# A nanobody against a Streptomycetaceae SDR family oxidoreductase

A loop tryptophan, flanked by a lysine and a proline-rich stretch, is the landmark of this site on an SDR family oxidoreductase from Streptomycetaceae. All structures and binding effects described here came from prediction, and none was measured.

Target sequence: MSPGASVVLFGGLAKERPYPGSTVVTTFNAGITGLVKTLAVEMAPHRVHALHPGLIGDSPKWRDVPNPPHSAQTPIGRLVTMAEIADATDFLLRNTGINAHDLYIDGGLLAT

Starting nanobody: QVQLQESGGGLVQAGGSLRLSCAASGSSISTYSMGWYRQAPGKEREQVAGISSRGRTNYADSVKGRFTISRDNDTVYLQMNSLKPEDTAVYYCAAFPANYDDYDYSESYWGQGTQVTVSS

Backbone model:
């Protein structure tokens, strides 16, 4: 790995909000949190983060669905976008003061 | 997989009522969010009403006070009162999985649609 390189691992919300059929996804999401902590210690001084996006409104799955599930329930009144995920990823990669952090980007859905 | 079948559409005079039903077969949709959508000729599909797995409802402004969405296990209903010619459209039932992130491979499901025609 290049000197100064950092890593973002993608998780999700299922570890916080499980649902019928989410056994594998919930386990994977929770595992990412533990993996980030271990790797941050083992790969020091390289930084390792987790990013946990919610539903992505402009993804192929949702972009053609008017008023998709959870959008009205989300505090910002909509689902997050691919651009917002990319911006959060870039922030984690650029900000050298952040390490071993689980960053949720869900428009506030988990607060509800 | 899940198949959705709409019923209850038809021709009705303005001011009349219709009740649409959407029955699920295959797998249970009790944990899914459900919605009724409509598409008139030359227009984009719009949400008419939605209902969460726990029963929370939402409605398009154009139908508030006239339409009521409800659910009973694997069946979703749309009671349409005080119908107007503007309500003429193909009505679709949709089921969306309960997931909170994009890792879930669960699909959304759509019915084939049922025609509602409101004559003046």
């Amino acid at each position: 790995m290049s000197p100064g390189a950092s890593v973002v691992l993608f998780g999700g919300l299922a570890k916080e909000r499980p649902y019928p059929g989410s056994t594998v996804v919930t386990t994977f999401n929770a595992g990412i949190t533990g993996l980030v902590k271990t790797l941050a210690v083992e790969m020091a001084p390289h930084r390792v983060h987790a990013l946990h996006p919610g539903l992505i409104g402009d993804s192929p799955k949702w972009r053609d669905v008017p008023n998709p599930p959870h959008s009205a329930q989300t505090p910002i009144g909509r689902l997050v976008t691919m651009a917002e995920i990319a911006d959060a990823t870039d922030f984690l990669l650029r900000n050298t003061g952040i390490n071993a952090h689980d960053l949720y980007i869900d428009g506030g859905l988990l607060a509800t | 997989q899940v198949q959705l079948q709409e019923s209850g559409g038809g021709l009705v005079q303005a001011g009349g009522s219709l009740r649409l039903s959407c029955a699920a077969s295959g797998s249970s949709i009790s944990t899914y969010s459900m919605g009724w959508y409509r598409q008139a000729p030359g227009k984009e599909r719009e949400q008419v009403a939605g209902i969460s797995s726990r029963g929370r409802t939402n409605y398009a402004d154009s139908v508030k006070g006239r339409f009521t969405i409800s659910r009973d296990n694997d069946t979703v209903y749309l009671q349409m009162n005080s119908l107007k010619p503007e309500d003429t459209a193909v009505y679709y039932c949709a089921a969306f999985p309960a997931n909170y992130d994009d890792y879930d491979y669960s699909e959304s499901y759509w019915g084939q649609g049922t025609q509602v025609t409101v004559s003046s």

Numbering is sequential along each chain. The binder's CDR3 made most of the starting contacts, reaching from target W62 to the glycine-rich loop around target G12. Binder Y37 and Q47, in the framework, met target P66 and N67. Each variant was built on and compared with the reference, the best design up to that point.

## The CDR3 flanks

The first variant changed S to N at position 108, late in CDR3, where the serine only grazed target W62. The modelled interaction got stronger, and this became the reference. Asparagine lay against target K61 and W62 and hydrogen-bonded to the K61 backbone, suggesting that its extra reach was useful.

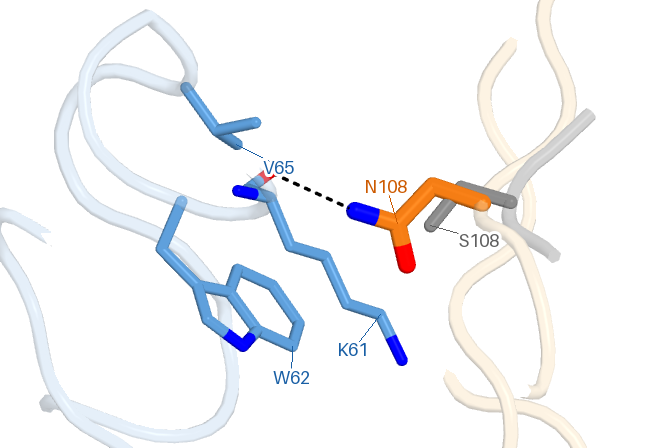
S to N at position 108 with target K61, W62 and V65, showing the old side chain in gray, the new one in orange and target residues in blue. The close-ups each come from a single predicted structure, whose polar contacts are dashed; the discussion ignores those that don't recur across predictions.

Next came N to Y at position 99 in CDR3, whose asparagine rested on target Y19. It underperformed in silico and was dropped. The tyrosine found no additional partner, while binder D101 lost contact with target G54, so the ring may have disturbed the loop.

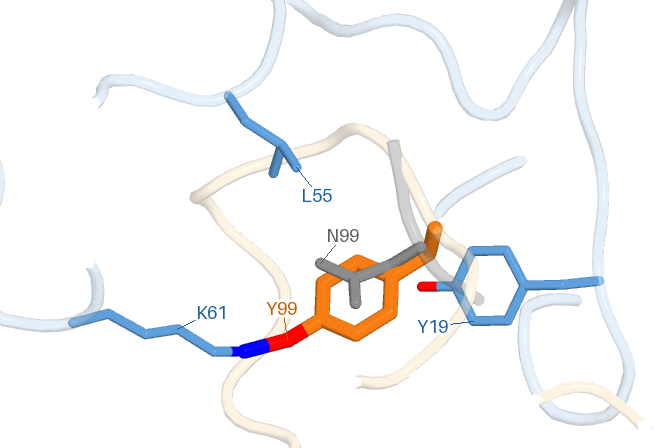
N to Y at position 99, with target Y19, L55 and K61.

The same asparagine beside target Y19 was replaced again, with N to E at position 99. Predicted binding was essentially unchanged, and asparagine stayed. Glutamate hydrogen-bonded to target H70, but losses elsewhere, including a bond from binder Q47 to the target N67 backbone, may have offset this.

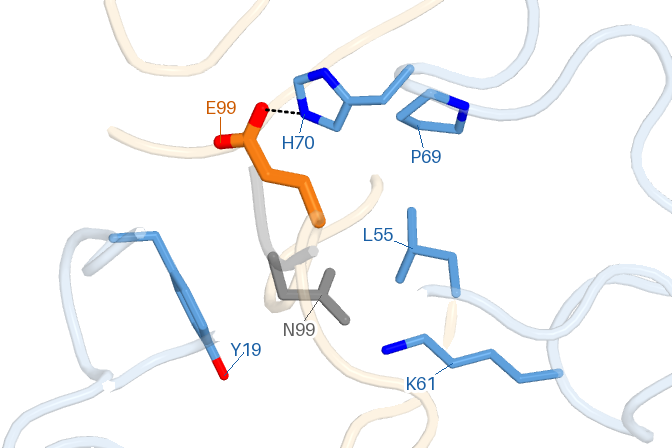
N to E at position 99, with target Y19, P69 and H70.

## The CDR3 tip

One variant combined Y to H at position 100 with Y to V at position 103. Binder Y100 had touched target R17 and L109 and shared a backbone hydrogen bond with target L55, while binder Y103 lay on target G11. The pair was computed to be neutral and was not kept. Histidine preserved the contacts at 100, and valine met target V25 instead of G11.

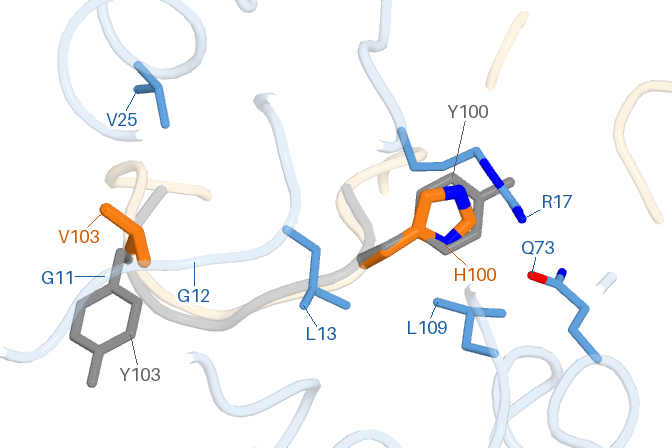
Y to H at position 100 and Y to V at position 103, with target G11, R17, V25 and L109.

With D to Y at position 102, the binder gave up an aspartate that touched target L55 and hydrogen-bonded to target W62 and the I56 backbone. This was predicted to diminish binding and was discarded. The ring reached target F10, P53 and I56, but both hydrogen bonds vanished, as did the backbone bond at binder position 100. The added packing apparently could not replace them.

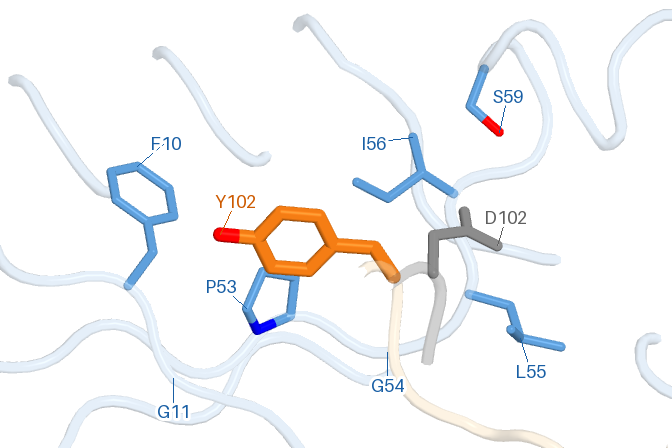
D to Y at position 102, with target F10, P53, L55 and I56.

Binder D101 sat against target G12 and G54, hydrogen-bonding to the backbone of target L13 and A14. The substitution D to F at position 101 was computed to be unfavorable, so the reference stood. No reliable bound structure emerged; a ring may be too large this close to the target's main chain.

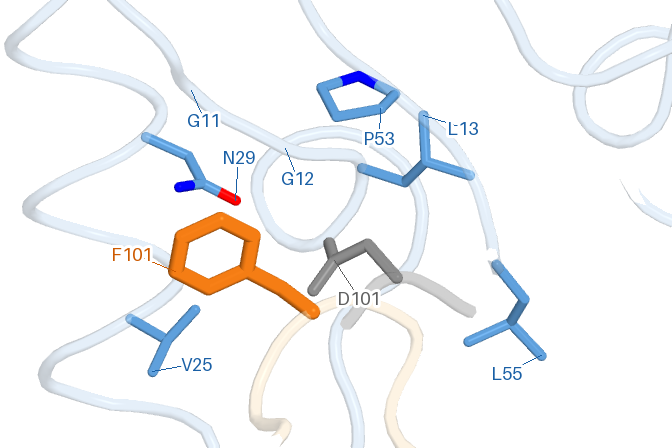
D to F at position 101, with target G12, L13, V25 and N29.

The variant with Y to L at position 100 replaced the ring lying on target R17 and L109. It outperformed the reference in silico and took its place. Leucine kept those contacts and the backbone bond to target L55, while binder N99 replaced D104 in hydrogen-bonding to target Y19. The contacts did not clearly explain the gain, though a compact hydrophobic group may fit more easily.

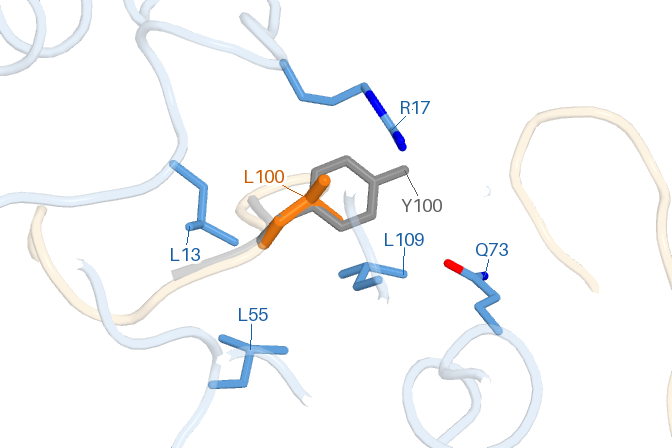
Y to L at position 100, with target R17, L55 and L109.

In this reference, binder D101 touched target G12, L13 and G54 and bonded to the L13 backbone. Changing D to Q at position 101 was expected to reduce affinity and was not adopted. Glutamine hydrogen-bonded to target N29 and the L13 and A14 backbone, but binder D102 lost a salt bridge with target K61. The longer side chain may have displaced its neighbors.

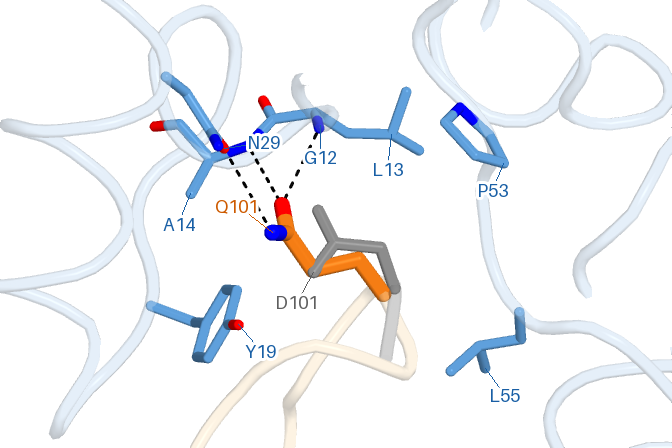
D to Q at position 101, with target G12, L13, A14 and N29.

## The acidic CDR3 residues and the K61–W62 loop

D to R at position 102 was paired with N to D at position 108. Binder D102 had touched target L55, formed the K61 salt bridge and bonded to W62 and the I56 backbone; binder N108 rested on target W62. The modelled interaction got much weaker, and the pair was rejected. The complex could not be modelled with confidence. A positive charge near target K61 was a plausible cause, but the two effects could not be separated.

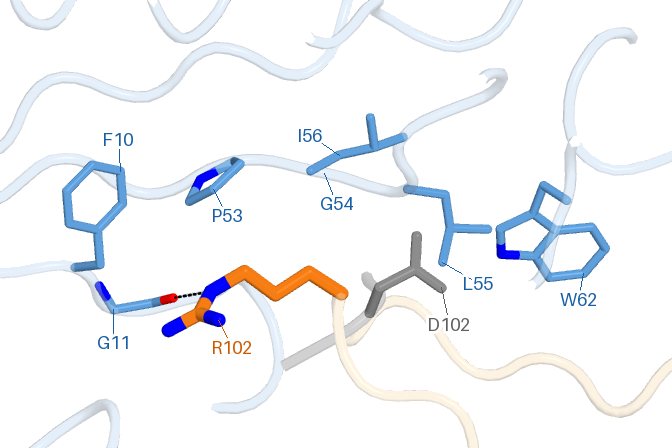
D to R at position 102, with target L55, I56 and W62.

Another variant joined D to L at position 101, beside target G12, L13 and G54, with D to E at position 104, which touched target V25. It underperformed badly in silico and was set aside. With no dependable structure, crowding by either larger side chain remained only a guess.

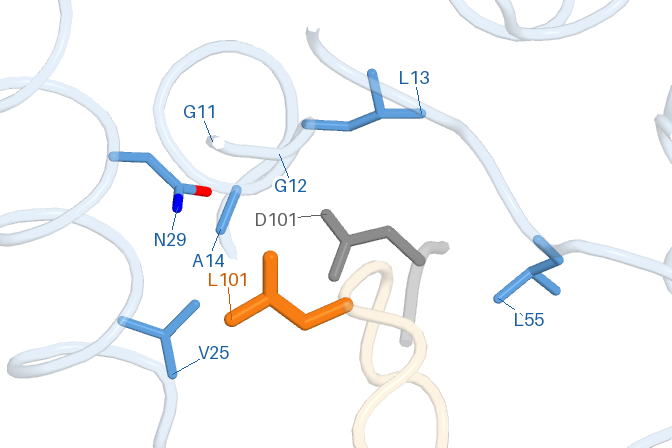
D to L at position 101, with target G12, L13, A14 and V25.

N to E at position 108 replaced the amide resting on target W62. This was predicted to diminish binding sharply, and asparagine remained. No trustworthy binding arrangement was found. Despite the nearby target K61, a carboxylate may be poorly suited to lying against the tryptophan.

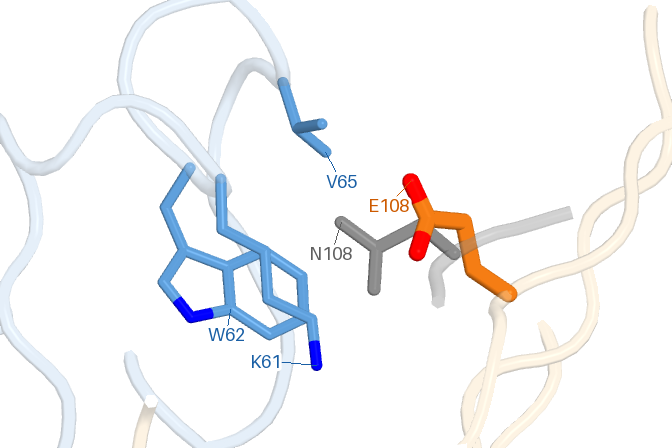
N to E at position 108, with target K61, W62 and V65.

The same contact with target W62 was altered by N to L at position 108. Expected affinity held about level, leaving the reference in place. Leucine lay against target K61 and W62, suggesting that an uncharged group of similar size could serve without a hydrogen bond.

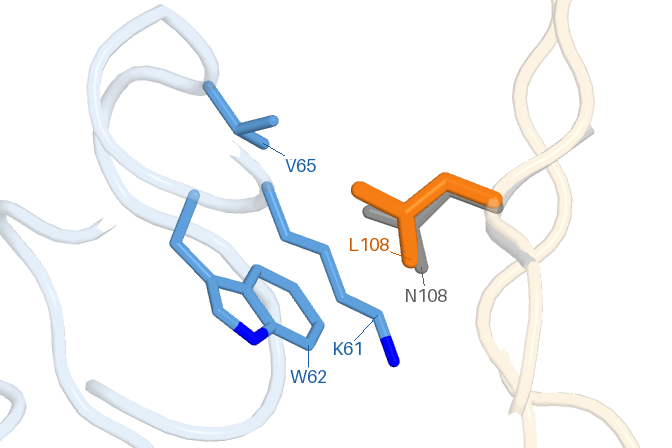
N to L at position 108, with target K61, W62 and V65.

## CDR1 and CDR3 along the W62–H70 stretch

S to D at position 33 in CDR1 came with A to S at position 98 in CDR3. The old serine touched target P69, and the alanine only brushed target Y19. Computed binding hardly moved, and neither was retained. Aspartate merely skimmed target P69 and H70, and serine skimmed Y19 and H70, so neither seemed to add a firm contact.

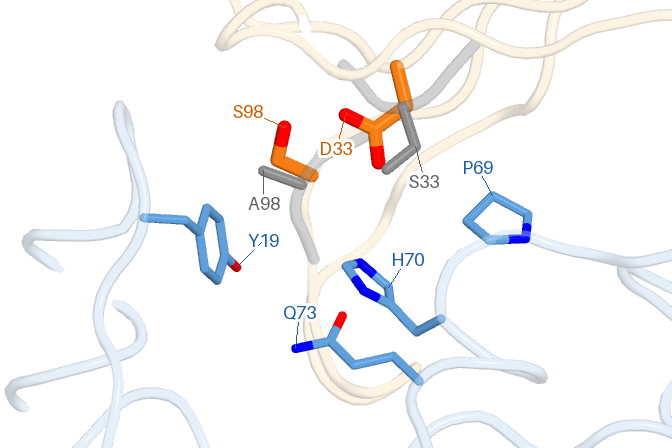
S to D at position 33 and A to S at position 98, with target Y19, P69 and H70.

N to F at position 108 exchanged the asparagine on target W62 for a ring. The modelled interaction got weaker, and the variant was dropped. Phenylalanine covered target K61, W62 and V65, but binder D102 lost its salt bridge and binder D104 left target V25. The bulk may have shifted the rest of CDR3.

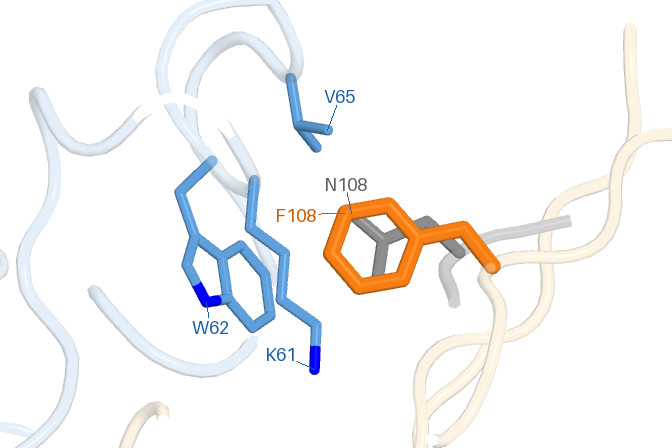
N to F at position 108, with target K61, W62 and V65.

## The G12 loop and the L55–H70 surface

D to V at position 101 removed the aspartate that touched target G12, L13 and G54 and bonded to the L13 backbone. It was expected to enhance affinity and became the reference. Valine nestled against target G12, A14, Y19 and V25. Binder Y103 gained a bond to the target G11 backbone, although binder L100 lost its backbone bond to target L55. A short, branched hydrophobic group probably fitted where longer side chains had not.

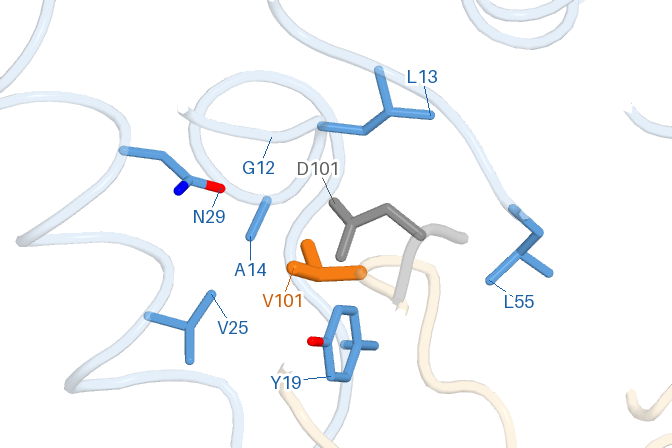
D to V at position 101, with target G12, A14, Y19 and V25.

S to F at position 33 was made together with D to E at position 102. The serine touched target P69; the aspartate touched target L55 and I56 and bonded to S59 and the I56 backbone. The pair was computed to be favorable, and both were carried forward. Phenylalanine spanned target P69 and H70, while glutamate kept the L55 and I56 contacts and bonded to W62 instead of S59. Either the ring's packing or the acid's longer reach could have helped.

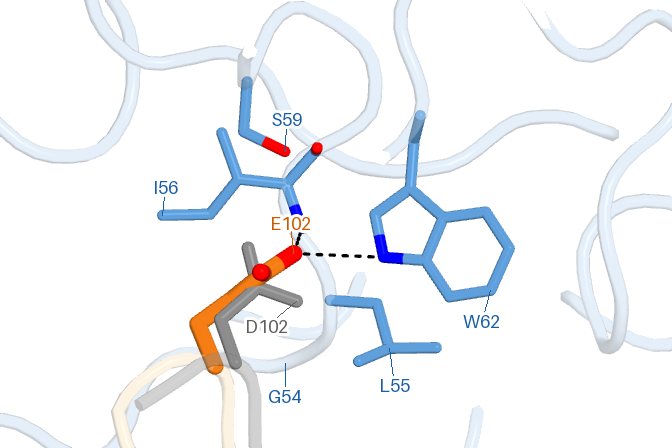
D to E at position 102, with target L55, I56, S59 and W62.

N to D at position 108 was also made alone, when the asparagine lay against target K61 and W62 and bonded to the K61 backbone. It was predicted to diminish binding and was not kept. Aspartate held no lasting target contact, perhaps because it lacks the amide hydrogens that can bond to a backbone carbonyl.

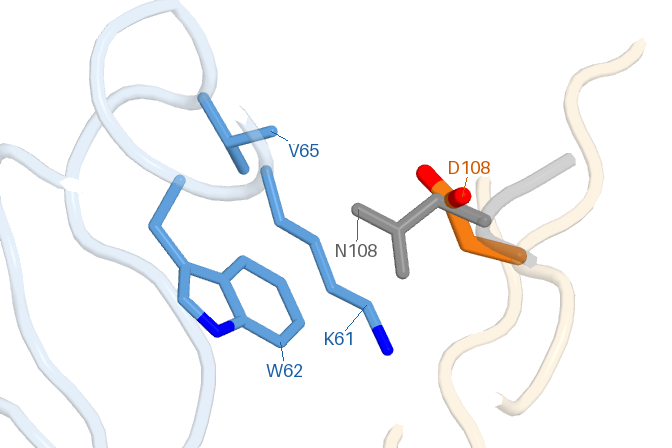
N to D at position 108, with target K61, W62 and V65.

## What the target wants from a binder

The best design carried F33, L100, V101, E102 and N108. It far outperformed the starting nanobody in silico, with a confidently predicted interface.

Final nanobody: QVQLQESGGGLVQAGGSLRLSCAASGSSISTYFMGWYRQAPGKEREQVAGISSRGRTNYADSVKGRFTISRDNDTVYLQMNSLKPEDTAVYYCAAFPANLVEYDYSENYWGQGTQVTVSS

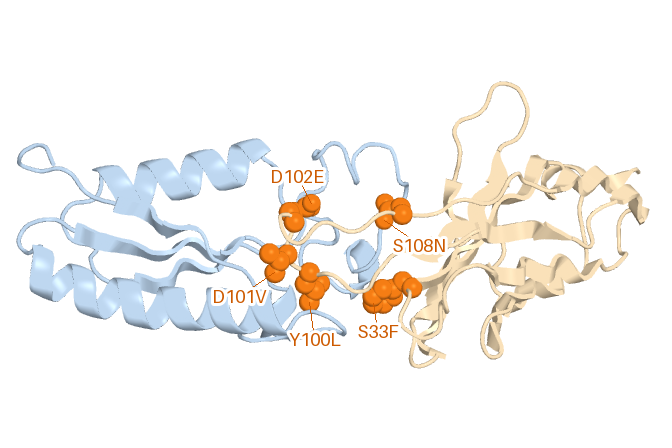
The final complex, with the target in pale blue, the binder in pale orange and side chains that differ from the start as orange spheres.

The predictions favored compact hydrophobic side chains at the CDR3 tip: leucine at 100 against target R17, Y19, L55 and H70, and valine at 101 against target G12, A14, Y19 and V25. At 102 they favored an acid able to bond to target W62 and the I56 backbone. Position 108 was best served by a medium-sized, uncharged residue on target K61 and W62, either asparagine or leucine. Phenylalanine at 33 covered target P69 and H70, though its benefit was never separated from that of E102.

Binder Y103 and D104 completed the tip, hydrogen-bonding to target N29 and Y19 respectively. Binder T31, Y37, Q47, F96 and S106 supplied surrounding contacts but were never varied.

The predictions argued against aromatic rings at 99, 101, 102 and 108, glutamine at 101, and acids at 108. Leucine at 101 and arginine at 102 were also suspect, although each was seen only alongside another substitution.